The target was a bacterial transferase hexapeptide family protein.

Target sequence: MADKLYYLNKIMNGCDLYHEVNLPHYFTLDHPVGSVMGRAEYGEGFSFGQNCTVGNNKGIYPVLGENVRMCANSSIIGNCRIGDNVIIGANSGVKDEDVPDNSIVFGYSPHLIIKAKR

Starting minibinder sequence: MVKSVEVYLDPRSEGGRFIIARIIITRKDGEEKEWIVRISNDMSEAFKLSLIAQVVANPVYQENN

In silico complex, binder last:
Amino acid sequence: MADKLYYLNKIMNGCDLYHEVNLPHYFTLDHPVGSVMGRAEYGEGFSFGQNCTVGNNKGIYPVLGENVRMCANSSIIGNCRIGDNVIIGANSGVKDEDVPDNSIVFGYSPHLIIKAKR
Amino acid sequence: MVKSVEVYLDPRSEGGRFIIARIIITRKDGEEKEWIVRISNDMSEAFKLSLIAQVVANPVYQENN
């Protein structure tokens, strides 16, 4: 029966998110199913949930500061400089846009709602 | 080279919501590097093990000089 191959395929799909990226020395995987962590600079304390994407746009990849948290189904794509202590809210996407330190982000580029993190 | 992998409940998480995989790697120059991976505990044992295995097997951690 193909049950073992089906199970292995499921594991490998969940596993591909870490291939060939330089994650920091301290990071958190919070239900990371379906996430793709591509080439980027990742600061210490990076945390991501399910269905998150970090990726390039036209060969330009993001630079993330320290203690960046990506909530479920969020994305950071392309020419993004994400500051320290930033939360990317659930179902939010940053594309080719910078986010200042100590922020909480909602919505999608170019119409982000960026609020100060207390 | 992987020197050790320890897996334990994150003592700072209430109710055991996270586990920690503490990974010690000895680099070619003899320097030891520590990796702390917090993993949500409310997932299948097989999936948690696969995440730990991927981190340990990632060539970035073992082959970067």

All structures and effects on binding described here came from a prediction model, and none was measured in a laboratory.

The first variant carried V60L, in the binder's helix, where valine rested against target E20 and N22. With V60L, the modelled complex seemed about as tightly bound as before. Leucine kept both contacts and added target V21, so the extra reach apparently counted for little. The starting design remained the template, the best design so far and the basis for the next variant.

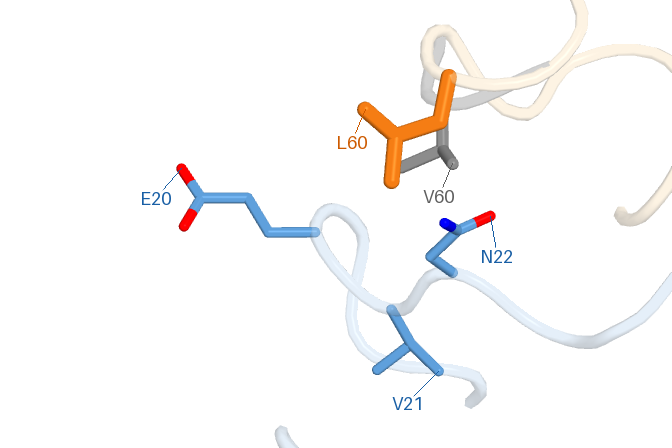
V60L beside target E20, V21 and N22, with the old side chain in gray, the new one in orange and target residues in blue. Dashes in these pictures mark polar contacts in a single prediction; the text counts only contacts that most of the models share.

F18L and I39W changed two binder strands together. F18 had touched target T28 and D30, while I39 had lain against target L29. By the model's reckoning, this variant was a far weaker binder than the template. It could not be placed reliably on the target. Tryptophan may have been too bulky, or leucine a poor substitute for the ring, but their effects could not be separated.

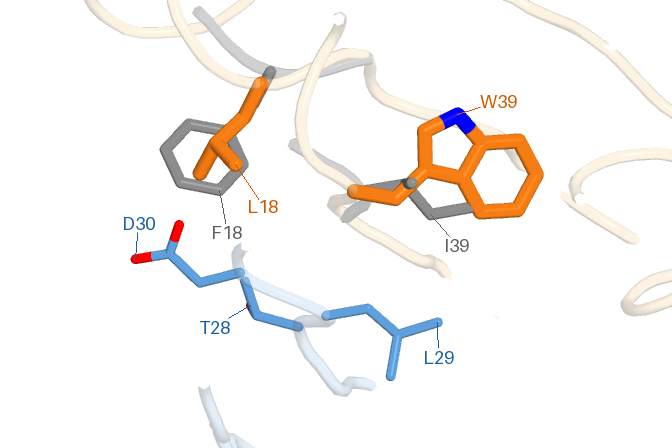
F18L and I39W with target T28, L29 and D30.

S50V and V60I both fell in the helix, where S50 had no consistent partner and V60 met target E20 and N22. Predicted affinity went down. V50 only grazed target N9, as I60 did target V21 and N22. Although binder R17 gained a salt bridge to target D30, binder S40 and F47 lost their respective contacts with target H31 and P32, which may have outweighed the gains.

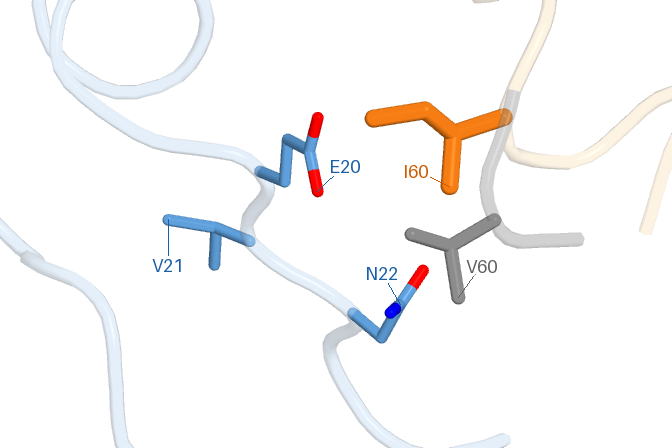
V60I with target E20, V21 and N22.

L51R and Q54R put two arginines on the helix. L51 had nestled against target L29 and P32, and Q54 had touched target Y18 and hydrogen-bonded to the backbone of target C15. With these replacements, the predicted complex seemed far more loosely bound. No trustworthy arrangement emerged. Burying a charge in leucine's nonpolar surroundings was a plausible cost, though either arginine could have contributed.

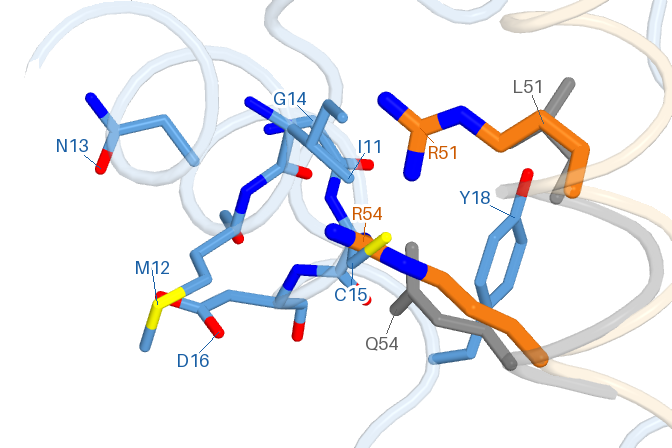
L51R and Q54R, laid onto the earlier design's pose, with target I11 through D16 and Y18.

M43R replaced a loop methionine that leaned on target H31 and P32. The model judged this variant a weaker binder than the template. Arginine kept only the H31 contact, the binder shifted, and binder S40 lost a hydrogen bond to that histidine. Methionine's nonpolar chain probably suited the target's proline ring better than a charged group did.

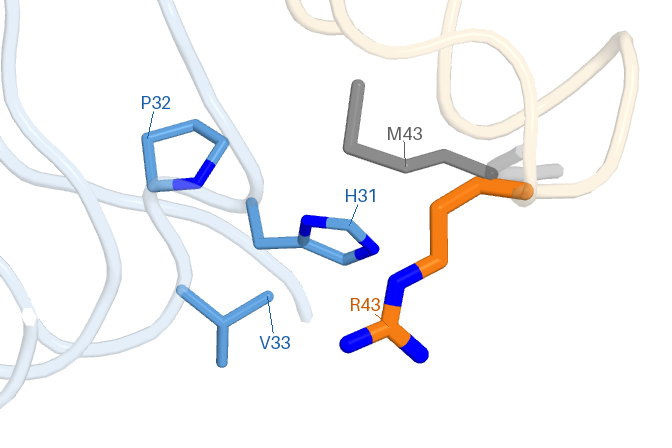
M43R with target H31, P32 and V33.

T26K altered a position in the binder's second strand that made no lasting contact with the target. Predicted affinity stayed about the same. Lysine found no partner either, which probably explained why its charge was tolerated. The starting design was still the template.

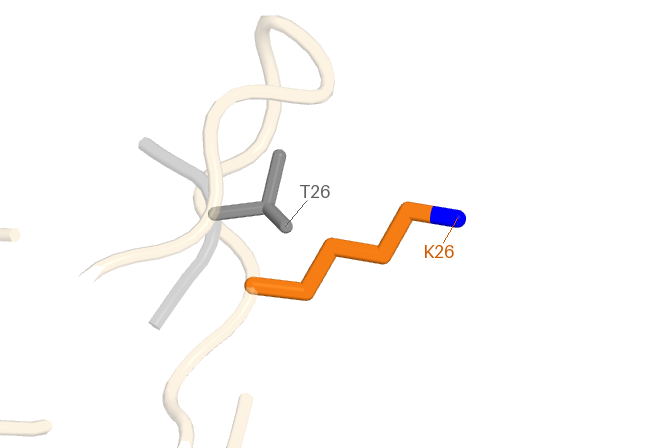
T26K, with no target residue close enough to be drawn.

T26V changed the same non-contacting position, this time alongside I36L. In the binder's third strand, I36 had formed backbone hydrogen bonds with target H25 and F27 and touched target Y26. With T26V and I36L, the modelled complex seemed more tightly bound, and this variant became the template. Leucine preserved those interactions, while binder S40 gained a hydrogen bond to the backbone of target L29 and binder L51 reached target C15. Valine, which favors strands, may have steadied the fold, or leucine may have seated better; neither was tested alone.

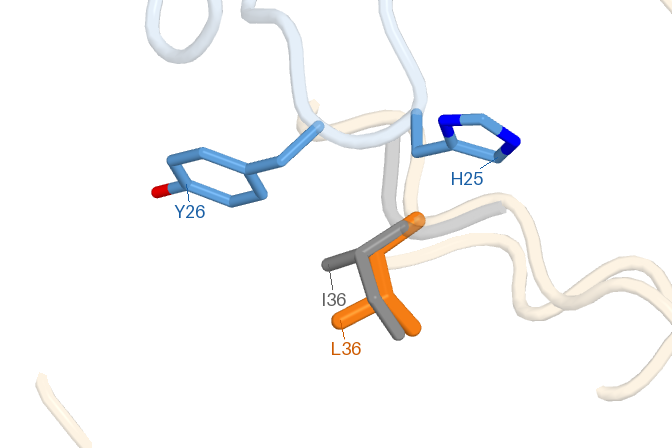
I36L with target H25 and Y26.

W35Q replaced a third-strand tryptophan that lay against target H25. By the model's reckoning, the variant bound far more weakly than the template. Glutamine touched target H25 and F27 and hydrogen-bonded to the backbone of target P24, but binder L51 and Q54 lost their contacts with target C15. A new polar bond apparently could not make up for the broad aromatic surface.

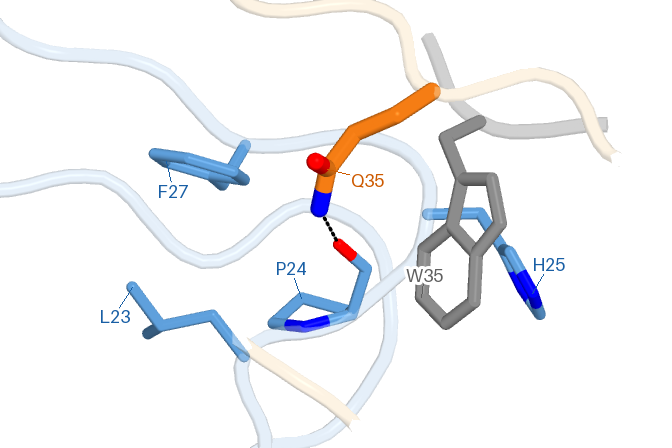
W35Q with target L23, P24, H25 and F27.

D42P and M43V changed neighboring loop residues. D42 had hydrogen-bonded to target H31, and M43 had touched target H31 and P32. Predicted affinity fell sharply. The model found no dependable binding position, leaving no new contacts to inspect. Proline restricts the backbone and valine is shorter than methionine, so either might have spoiled the loop's fit.

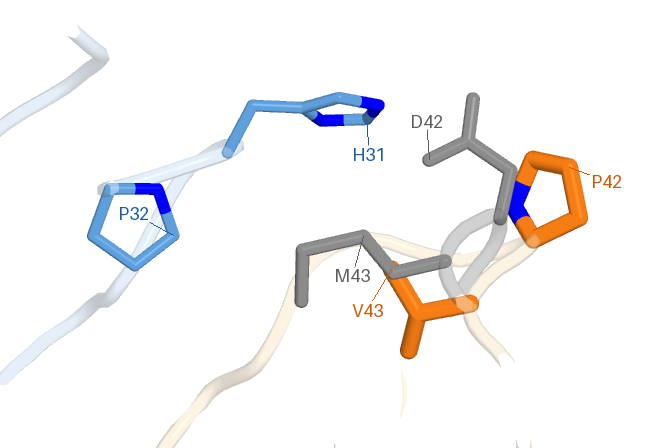
D42P and M43V with target H31 and P32.

F18I and F47Y replaced two phenylalanines, the first lying on target T28 and D30, the second reaching from the helix to target P32 and V33. With this pair, the computed complex seemed much more loosely bound. I18 no longer engaged the target, while Y47 hydrogen-bonded to the backbone of target N13 and V33. Losing the ring at binder position 18 may have been costly, but so may accommodating the new hydroxyl.

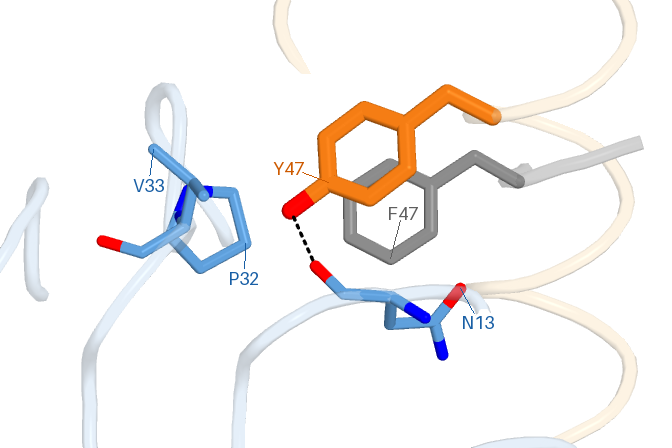
F47Y with target N13, P32 and V33.

P59L replaced a helix proline that had no regular contact with the target. The model rated this variant a stronger binder than the template, and the replacement was carried forward. Leucine settled against target L23, and binder E34, W35 and R38 gained hydrogen bonds to target H25, L23 and T28, respectively, although some contacts elsewhere disappeared. The benefit could have come from the new nonpolar contact or from removing proline, which lacks the backbone amide hydrogen used in helical bonding.

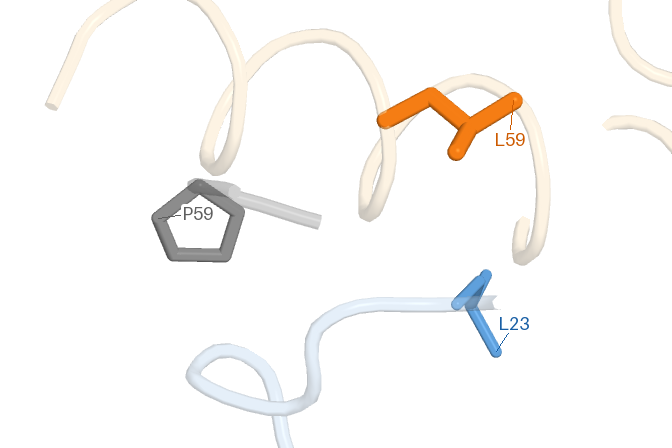
P59L with target L23, the old binder laid onto the new pose.

L51E put a negative charge where leucine touched target L29 and P32. Predicted affinity for the variant went down. Glutamate retained only the P32 contact, and binder Q54 lost its hydrogen bond to target C15. Together with the earlier variant containing L51R, this suggested that the site preferred a nonpolar side chain to either charge.

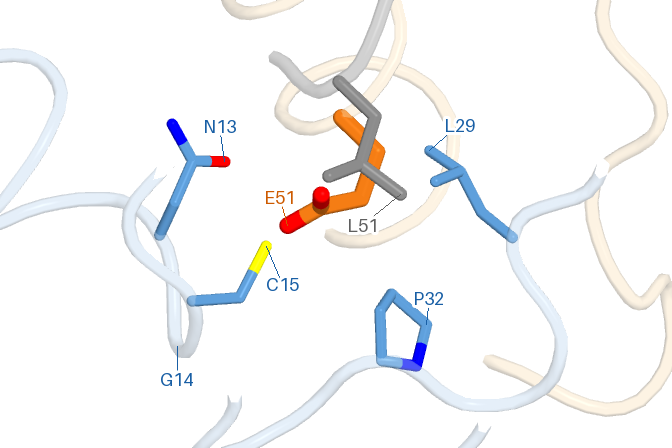
L51E with target N13, G14, C15, L29 and P32.

L59V shortened the leucine that rested on target L23. With L59V, the predicted complex seemed about as tightly bound, and the template kept its leucine. Valine lost the L23 contact, and binder W35 lost its hydrogen bond to the same residue. The earlier gain therefore probably owed more to removing proline than to touching target L23.

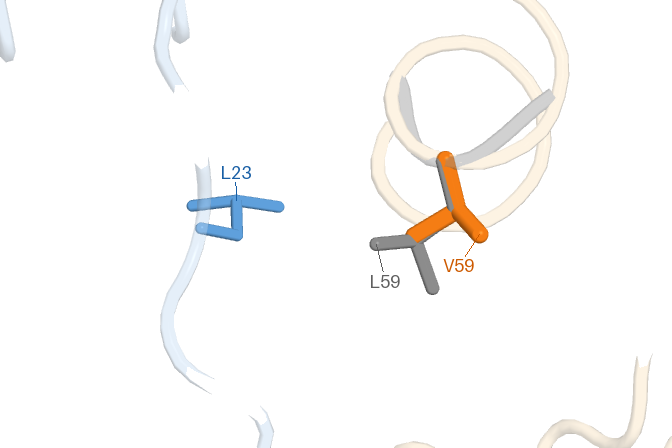
L59V with target L23.

E14P changed a binder loop glutamate that had no stable partner on the target. By the model's reckoning, the variant was a stronger binder, and it became the template. Proline made no steady contact either. Elsewhere, binder K33 met target H25 and binder N58 hydrogen-bonded to the backbone of target L17, while binder R38 lost its bond to target T28. These exchanges did not clearly explain the gain, though proline may have stiffened the loop in a useful shape.

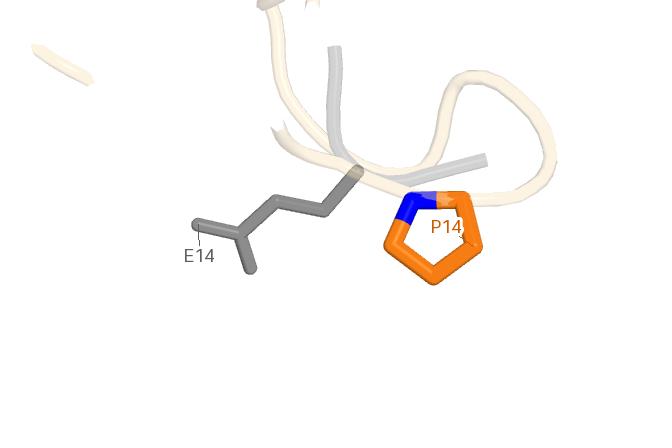
E14P, with no target residue near enough to be shown.

F18E came paired with Q62L. F18 had covered target T28 and D30, while Q62, in the helix, had touched target N22 and hydrogen-bonded to the backbone of target L23. Predicted affinity dropped steeply. E18 only brushed target T28, and L62 lay against target E20 and V21 without that hydrogen bond. Repulsion between glutamate and target D30, the missing ring and the lost bond were all possible causes.

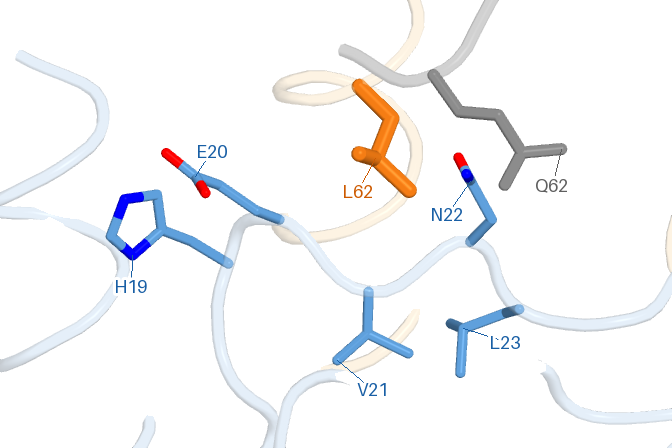
Q62L with target H19, E20, V21, N22 and L23.

W35S removed the tryptophan that touched target H25 and hydrogen-bonded to the backbone of target L23. With W35S, the modelled complex seemed more loosely bound. Serine scarcely reached H25, and binder K33 lost its contact with that residue, although the binder's helix gained hydrogen bonds to the target. As with glutamine, a smaller polar side chain appeared unable to stand in for the large ring system.

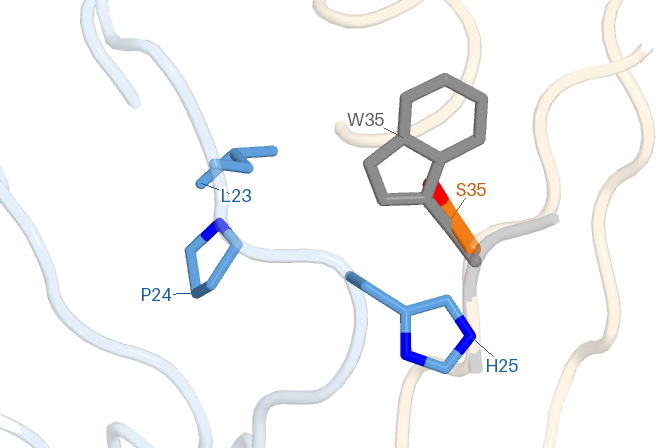
W35S with target L23, P24 and H25.

The best design overall carried E14P, T26V, I36L and P59L. It was predicted to bind far better than the starting design, and its interface was modelled with confidence.

Final sequence: MVKSVEVYLDPRSPGGRFIIARIIIVRKDGEEKEWLVRISNDMSEAFKLSLIAQVVANLVYQENN

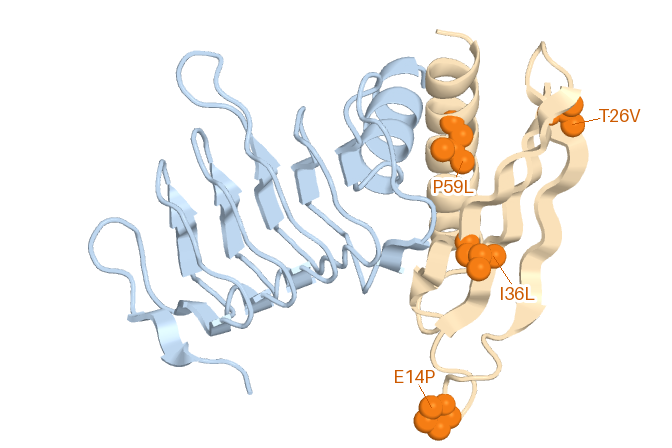
The whole final complex, with the target in pale blue, the binder in pale orange and the side chains that differ from the start as orange spheres.

Against this target, the predictions favored a binder strand that paired its backbone with target H25, F27 and L29 through positions 36, 38 and 40. Nonpolar side chains accompanied that pairing: binder L36 on target Y26, and binder V37, I39, L51 and V55 around target F27 and L29. Single replacements supported keeping a large aromatic at binder position 35, leucine at 51 and methionine at 43, the latter two joining binder F47 at target P32. Phenylalanine at binder position 18 also looked worth keeping, although it was only ever changed alongside another residue. Polar binder residues S40 and D42 hydrogen-bonded to target H31, and Q54, N58 and Q62 to the target's backbone.

The predictions also favored leucine or valine over proline at binder helix position 59, but proline at loop position 14. They disfavored charge at binder position 51, arginine at 43 and smaller polar residues at 35, even where these brought new hydrogen bonds.